The target was an antibiotic biosynthesis monooxygenase from Alphaproteobacteria, or possibly one domain of it: MIARLWRGRATTQAERYYRHATATVFPELAKLRGHRGAWLLRREVDGQTEFLALTLWDSVDAIKAFAGEDISVAIVEPEGQTALSAYDDFAVHYEVAFTTP

The starting binder was a nanobody (VHH), numbered here sequentially along its chain: QVKLEESGGGSVQTGGSLRLTCAASGRTSIINIMGWFRQAPGKEREFVSGIKLAGDSTGYADSVKGRFTISRDNAKNTVDLQMNSLKPEDTAIYYCAAGRSFLGGDEEEYYDYWGQGTQVTVSS

The predicted pose of the binder on its target:
Amino acid sequence: MIARLWRGRATTQAERYYRHATATVFPELAKLRGHRGAWLLRREVDGQTEFLALTLWDSVDAIKAFAGEDISVAIVEPEGQTALSAYDDFAVHYEVAFTTP
Amino acid sequence: QVKLEESGGGSVQTGGSLRLTCAASGRTSIINIMGWFRQAPGKEREFVSGIKLAGDSTGYADSVKGRFTISRDNAKNTVDLQMNSLKPEDTAIYYCAAGRSFLGGDEEEYYDYWGQGTQVTVSS
């Protein structure tokens, strides 16, 4: 099982990004074979809202259905590009070494 | 770093057929969607058809639905548009487009790379 992590920041349009992610992106991810869960985490940093998207996948091949053949490249839809003031160009992947219910 | 080249354009009579092909080259591993747009003289460029490369999900503009078919072959670097039952209203420059978007859509903002276009002319 693989975790994919990606971060973005919003100055004035955090709610716009939240709605885009939760109403559009994450529902479409949930349809993909091998997608196991998603969390949209947030915190305040220097007066901005930082989002961390954490998604769980069965395999690298499962991630390719979302991110294409080069899974390291971030997938940021036009709505996300508009709502965020900054974001990672690359996603980071971790093997899930341990988990609890 | 992605190059798109269209081929297969030309002239045909009403009711005829044409097949357009788009070949992608360069850093094609970052492409997740491909599609076709067209621009008739004096009009804005409009969506014709698109395909998500993962799972081959397809979409069509209402004006071409049932007449046009988008597909890709096993090469995975080419996308075809089969155009049947052509009408004079289909006369336009047809552009291949490609993008990194996962969601996709019928708007140009989803597409990052564009071909130079190929002319399709449908005579009465």

The target site comprised helical residues (His20, Thr24, Val25, Glu28, Leu29, Lys31, Ala65 to Ala67, Pro78, Gln81 and Thr82), loop residues (Leu32, Gly68 to Asp70, Val73 to Ile75 and Glu77) and Arg4 on a strand. The nanobody met it mainly through CDR3. Every structure and binding outcome described here was computed, and none was measured. Each mutant was built on the running best and compared with it.

The first mutant was S29D/I30G/A54S/E107L. In the binder's CDR1, Ser29 had a backbone hydrogen bond to the target's Glu69 and Ile30 grazed Val73; Ala54 in CDR2 rested on Ala65, and Glu107 in CDR3 had no lasting contact. The set was predicted to be strongly deleterious, and no reliable complex emerged. An aspartate near the acidic Glu69 and Asp70 may have been repelled, but no swap was isolated.

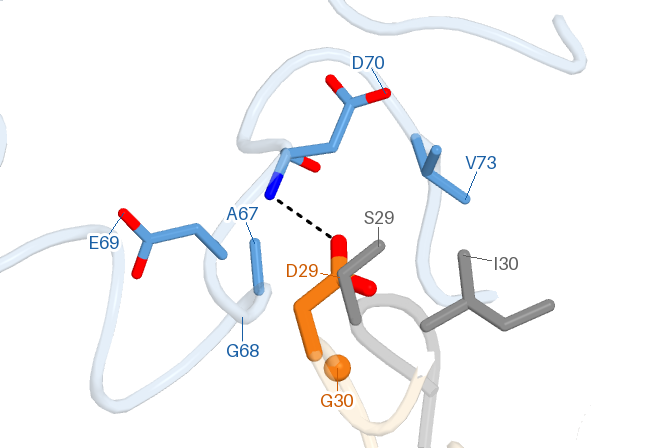
S29D and I30G beside the target's Glu69, Asp70 and Val73, with old side chains in gray, new ones in orange and target residues in blue. In every panel, a dashed line is a polar contact in that particular model; some don't hold up in repeat predictions, and the text doesn't count them.

F102I altered a CDR3 phenylalanine that lay against the target's Glu28, Leu29, Leu32 and Phe66 and hydrogen-bonded through its backbone to Glu77. The mutant ranked far worse and could not be placed with confidence. Isoleucine is also hydrophobic, but its shorter, branched side chain probably could not cover the surface reached by the flat ring.

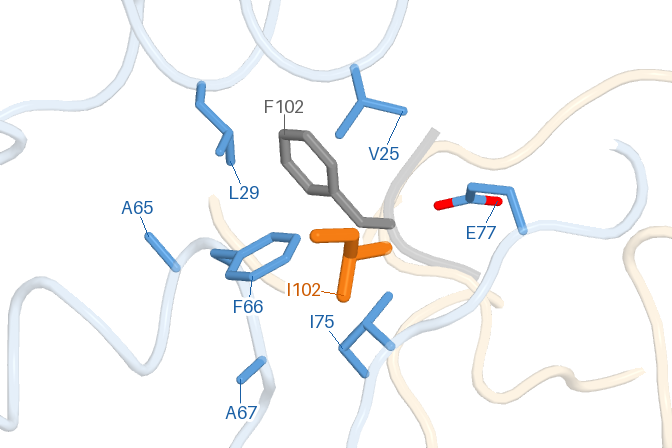
F102I laid onto the earlier pose, near the target's Leu29, Phe66 and Glu77.

L103Q changed the neighboring leucine, which touched the target's Thr24, Val25, Glu28 and Glu77 and also made a backbone hydrogen bond to Glu77. The modelled interaction became much weaker, with no dependable pose. A polar amide likely paid a cost for shedding water where leucine had made nonpolar contact.

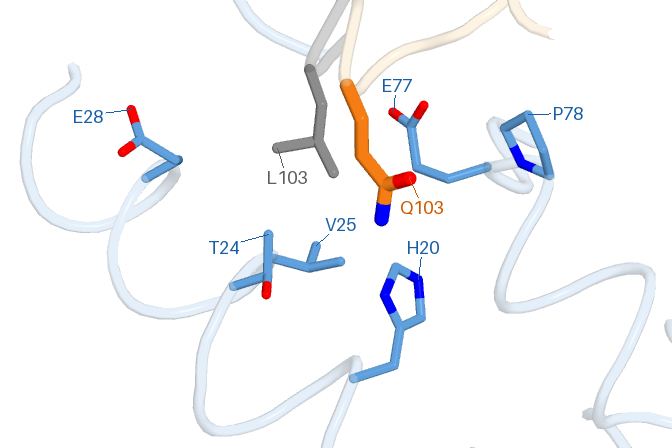
L103Q laid onto the earlier pose, near the target's Thr24, Val25, Glu28 and Glu77.

E109D shortened a CDR3 glutamate that leaned on the target's Pro78. The swap was predicted to be neutral, and the starting design remained the running best. Aspartate kept both the Pro78 contact and the negative charge, suggesting that this small difference in length mattered little.

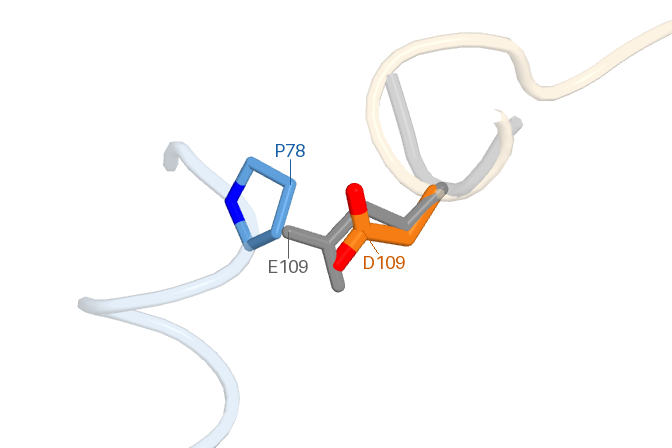
E109D next to the target's Pro78.

E109R reversed the charge of the same glutamate beside Pro78. It was computed to be favorable and became the running best. Arginine still touched Pro78 and added a salt bridge to the target's Glu79, so charge complementarity was a plausible cause. Elsewhere, the binder's Tyr110 gained a hydrogen bond to Glu79, and its Ser29 a backbone bond to Asp70.

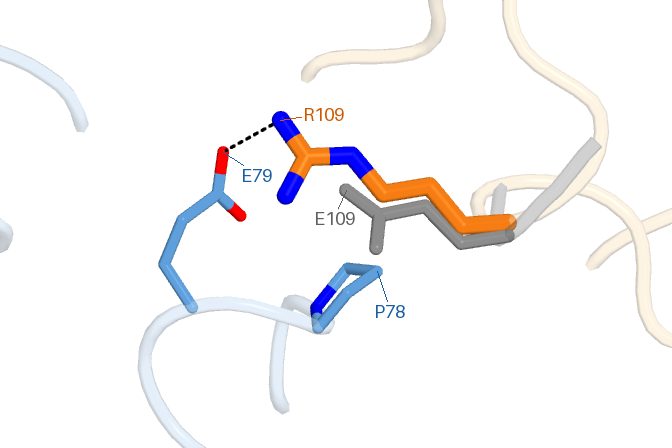
E109R with the target's Pro78 and Glu79.

S29R/S101Q/F102W/G104V involved the binder's Ser29, backbone-bonded to Glu69 and Asp70; Ser101, hydrogen-bonded to Glu77; Phe102, on its hydrophobic patch; and Gly104, which brushed Glu77. The combination was predicted to be severely damaging, leaving the binding mode unresolved. Enlarging three closely spaced CDR3 residues may have crowded the interface, although the individual effects could not be separated.

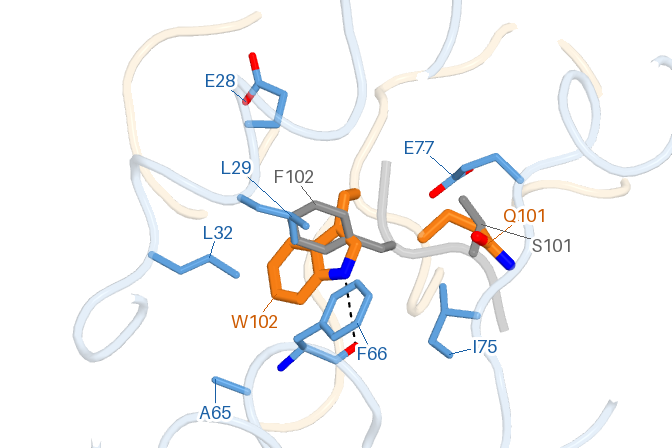
F102W and S101Q among the target's Glu28, Leu29, Leu32, Phe66 and Glu77.

S29K/S101M/F102V/Y110V revisited three of those positions and added Tyr110, which contacted the target's Pro78 and Glu79. This mutant ranked far below the running best and had no trustworthy pose. Methionine lacks the hydroxyl that serine could offer Glu77, and valine is smaller even than the isoleucine tried at 102; either might have contributed.

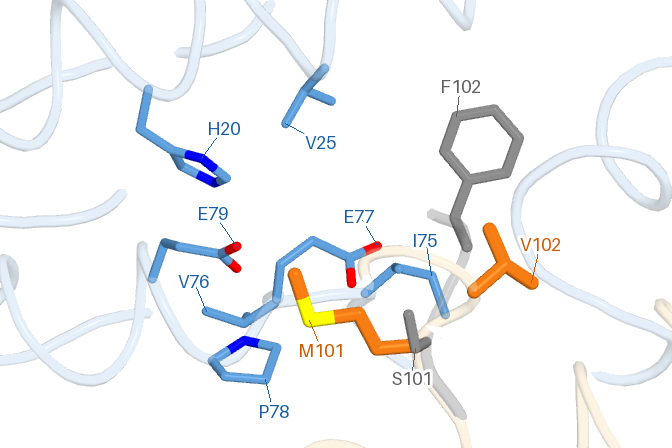
F102V and S101M laid onto the earlier pose, near the target's Val25, Ile75 and Glu77.

In S29G/A54E/R100F/S101E, the binder's Ser29, Ala54 and Ser101 had been contacting Glu69/Asp70, Ala65 and Glu77, respectively, while Arg100 in CDR3 only skimmed Val73 and Ile75. The result was computed to be highly unfavorable, and the nanobody's position became uncertain. Adding two acids and removing an arginine probably suited this acidic site poorly, especially beside Glu77.

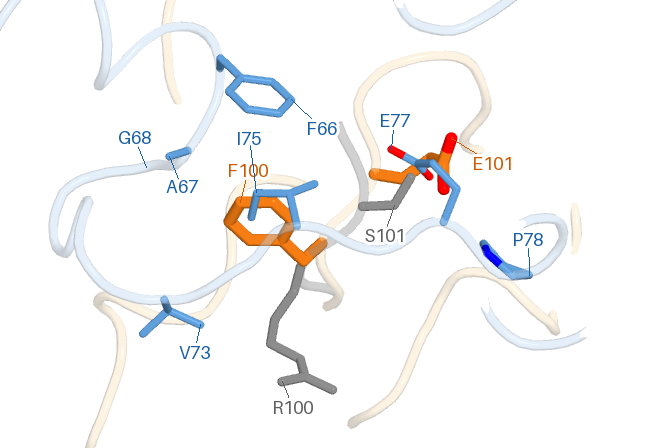
R100F and S101E laid onto the earlier pose, near the target's Val73, Ile75 and Glu77.

S29Y/N32S/S101H/R109G replaced the two serines again, along with Asn32 in CDR1, hydrogen-bonded to the backbone of the target's Gly68, and Arg109, paired with Glu79 and touching Pro78. The predicted effect was heavily deleterious, with no credible complex. Glycine could not have kept the salt bridge, but the other swaps may have mattered as much.

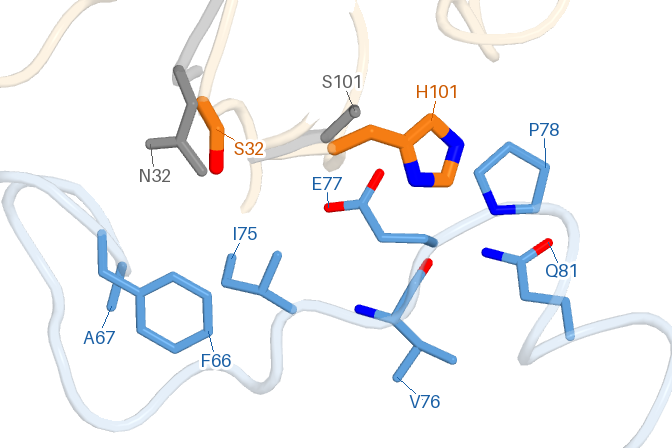
S101H and N32S near the target's Ala67, Ile75 and Glu77.

N32L exchanged the binder's Asn32, with its bond to the Gly68 backbone, for a nonpolar residue of similar size. The modelled interaction grew stronger, and the swap was carried forward. Leucine settled against the target's Ala67 and Ile75. Covering these hydrophobic residues apparently outweighed losing both the Gly68 bond and the one between the binder's Tyr110 and Glu79.

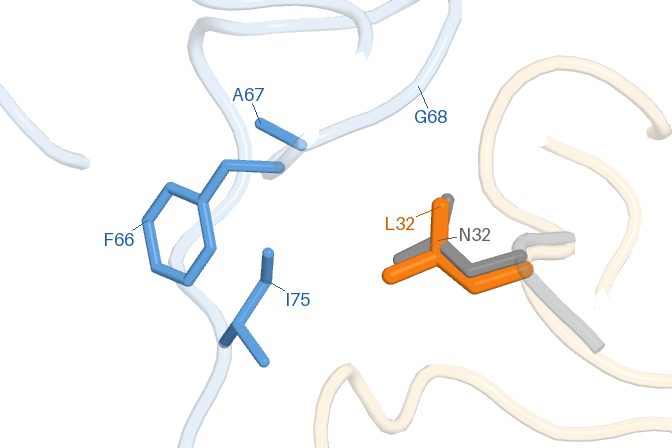
N32L beside the target's Ala67, Gly68 and Ile75.

R109S removed the long, basic side chain that touched the target's Pro78 and paired with Glu79. It ranked worse than the running best. Serine retained the Pro78 contact but not the salt bridge, supporting the inference that arginine's charge and reach were useful here.

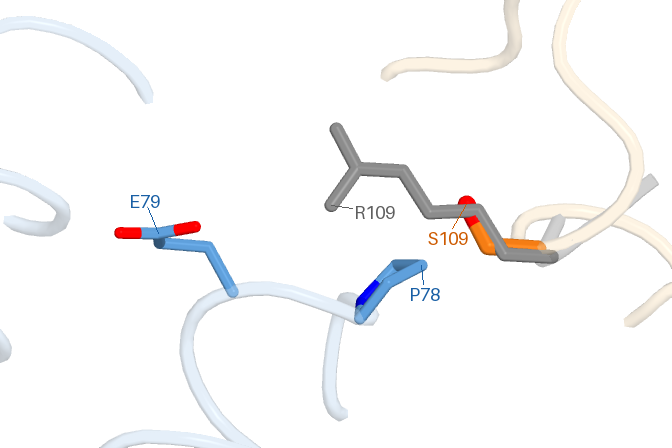
R109S with the target's Pro78 and Glu79.

K52R altered a CDR2 lysine that had no stable contact with the target. The swap was predicted to be tolerated, without a gain, and was not kept. Arginine found no partner either, which probably explained the unchanged ranking, although the binder's Tyr110 regained its hydrogen bond to Glu79.

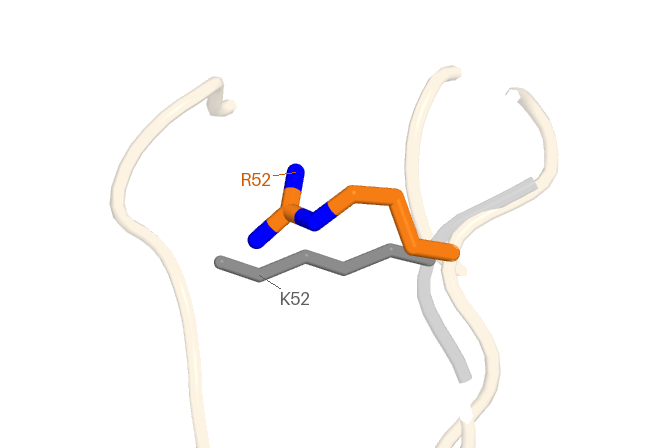
K52R, with no target residue near enough to be drawn.

D112E lengthened a CDR3 aspartate that likewise made no steady target contact. It was computed to be unfavorable. Glutamate did not engage the target, but the binder's Arg100 lost the hydrogen bonds it had by then formed to the backbone of Ala67, Asp70 and Val73. Asp112 may therefore have helped to position Arg100 from within the nanobody.

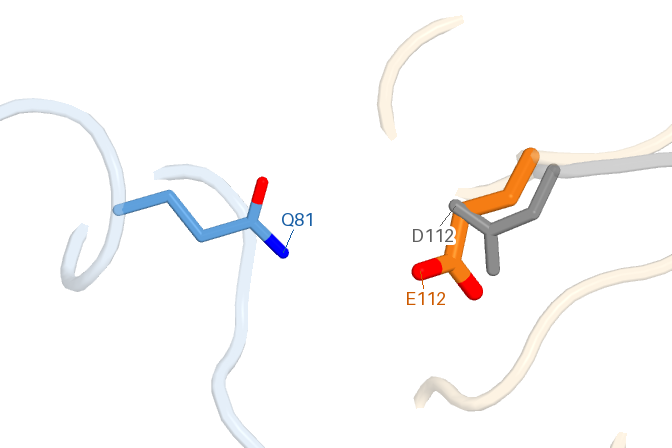
D112E and the target's Gln81.

L32S replaced the binder's Leu32, which covered the target's Ala67 and Ile75. The modelled interaction weakened. Serine made no persistent contact, presumably being too small and polar to offer either leucine's packing or asparagine's reach to Gly68.

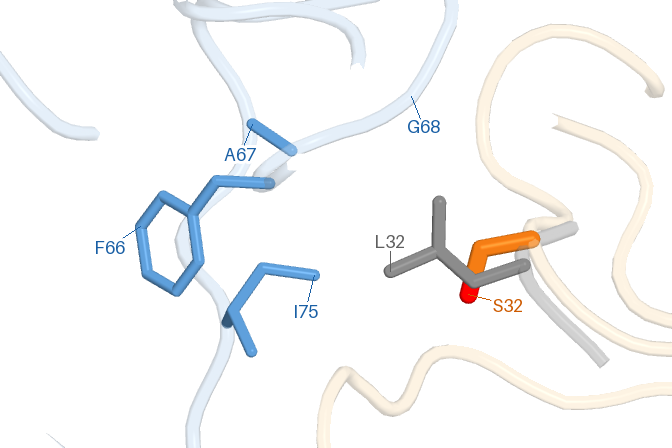
L32S near the target's Ala67, Gly68 and Ile75.

R100W/G104S/R109Y/Y110W lay entirely in CDR3. Arg100 had bonded to the backbone of the target's Ala67, Asp70, Val73 and Ala74 while resting on Val73 and Ile75. Gly104 had grazed Glu77, Arg109 had paired with Glu79, and both Arg109 and Tyr110 had touched Pro78. The mutant ranked far worse, and its placement was unreliable. Aromatic rings probably could not replace the arginines' polar contacts, though no single swap could be blamed.

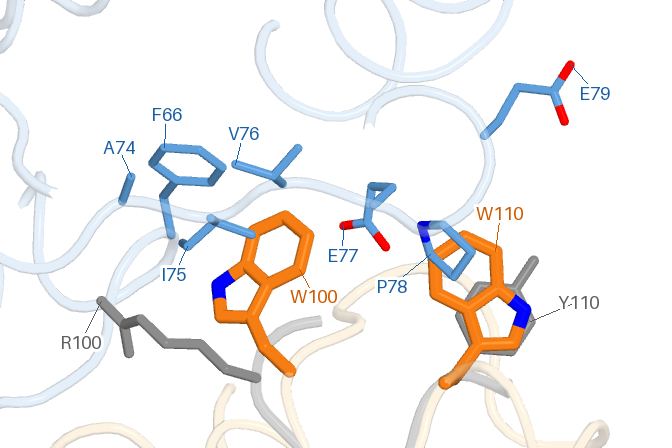
R100W and Y110W laid onto the earlier pose, near the target's Ala74, Ile75, Pro78 and Glu79.

K52R/L53W/G55L/Y110P changed three CDR2 residues that lacked stable target contacts, together with Tyr110, which lay on the target's Pro78. The set was predicted to be advantageous and became the running best. Arg52 now lay against the target's Glu28 and formed a salt bridge with it, and Leu55 met the target's Lys31 and Leu32. Trp53 made no steady contact, while Pro110 stayed on Pro78. The binder's Ala54 left Ala65, and its Arg109 gained hydrogen bonds to Thr82 and the Pro78 backbone. Because K52R alone had been neutral, its salt bridge seemed to depend on the accompanying swaps, perhaps through a shift of CDR2.

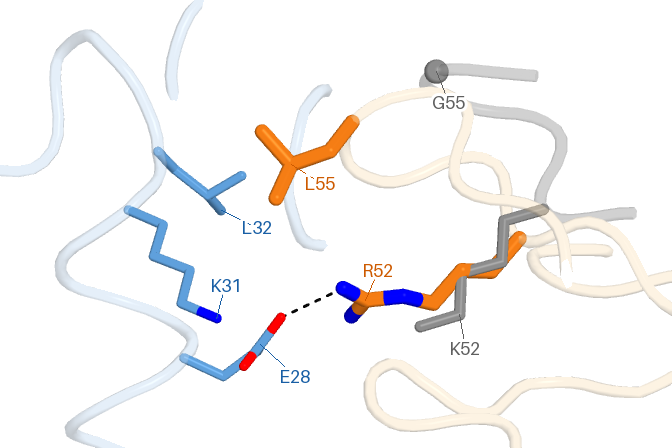
G55L and K52R with the target's Glu28, Lys31 and Leu32.

P110R put a positive charge in place of the proline that touched the target's Pro78. The ranking stayed about the same, so proline was retained. Arg110 kept that contact and formed salt bridges with Glu77 and Glu79. However, the binder's Arg109 traded its bonds to Pro78 and Thr82 for a salt bridge to Glu79, and its Glu107 came close to that same acid. These gains and losses may have cancelled.

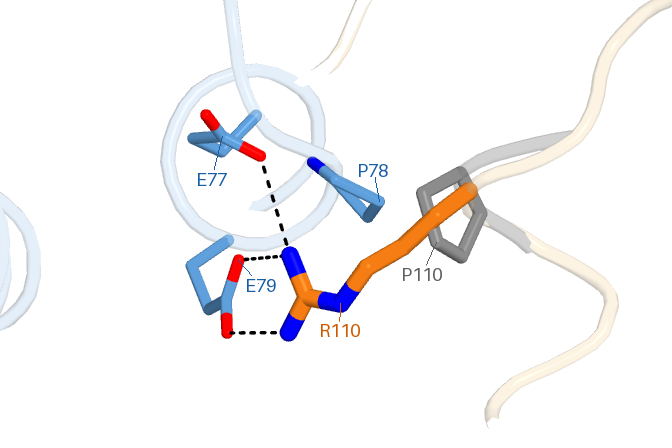
P110R beside the target's Glu77, Pro78 and Glu79.

R109L replaced the arginine that lay on the target's Pro78 and hydrogen-bonded to its backbone and to Thr82. It was predicted to be markedly damaging. Leucine held no steady contact, the binder's Arg52 lost its packing against Glu28, and Arg100 no longer sat near the target's similarly charged Arg4. Without hydrogen-bond donors at the tip of residue 109, the whole nanobody may have shifted.

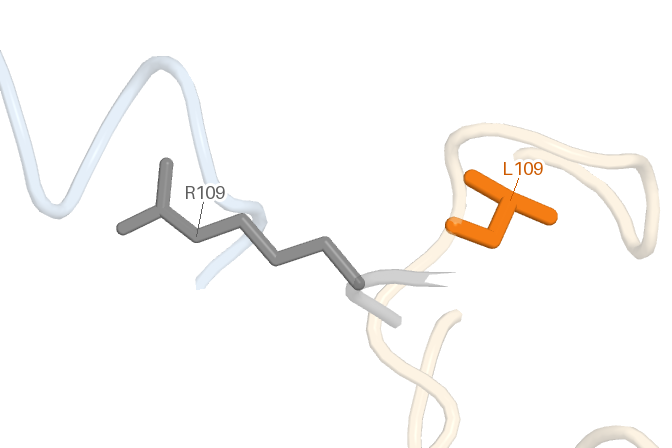
R109L, with the old binder laid onto the new pose and no target residue close enough to be drawn.

R52A truncated the CDR2 arginine that contacted and paired with the target's Glu28. The modelled interaction was far weaker, and no well-defined complex remained. Although residue 52 had earlier been without a partner, its long, charged side chain had apparently become an anchor in the altered CDR2.

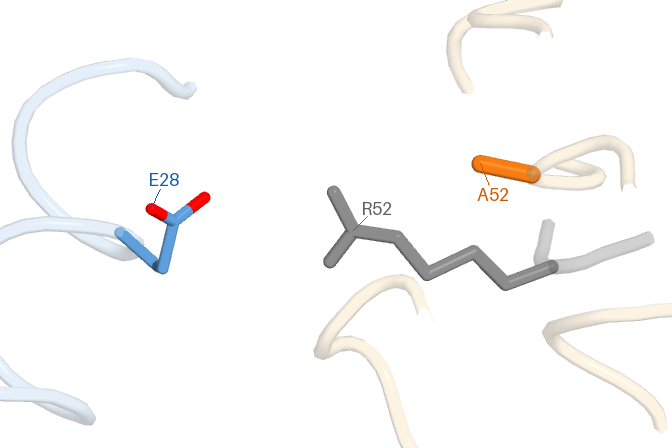
R52A and the target's Glu28.

The best design overall carried N32L/K52R/L53W/G55L/E109R/Y110P. It ranked far better than the start and had a confidently predicted interface.

Its sequence was: QVKLEESGGGSVQTGGSLRLTCAASGRTSIILIMGWFRQAPGKEREFVSGIRWALDSTGYADSVKGRFTISRDNAKNTVDLQMNSLKPEDTAIYYCAAGRSFLGGDEERPYDYWGQGTQVTVSS

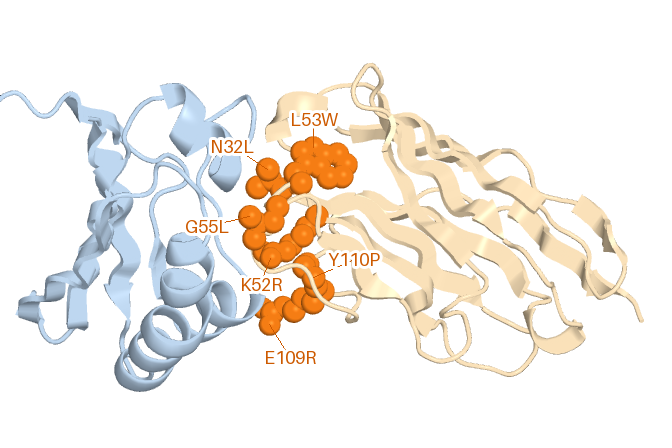
The whole final complex, with the target in pale blue, the binder in pale orange and side chains that differ from the start as orange spheres.

Against this target, the predictions favored a hydrophobic CDR3 core flanked by arginines. The binder's Phe102 supplied a ring for the target's Leu29, Leu32 and Phe66, and Leu103 a nonpolar side chain for Thr24 and Val25. The backbones of both, along with Ser101, bonded to Glu77. Arg100 engaged the backbone of the target loop between Ala67 and Ala74, apparently supported by the binder's Asp112. Arginine was preferred at 109, where it could reach Glu79 or Pro78 and Thr82, and at 52, facing Glu28, once the accompanying swaps were present. Leucine at binder position 32 suited Ala67 and Ile75. Leu55 added contact with Lys31 and Leu32, though its benefit was never isolated, and position 110 accepted either proline or arginine.

The predictions argued against isoleucine at 102, a polar amide at 103, serine at 32, a longer acid at 112, and acidic, small or nonpolar substitutes for Arg109. They also disfavored truncating Arg52 once it had engaged Glu28. Every mutant that altered Ser29, Arg100, Ser101 or Gly104 ranked far worse, but always with other swaps present, so the case for preserving each of these was less certain.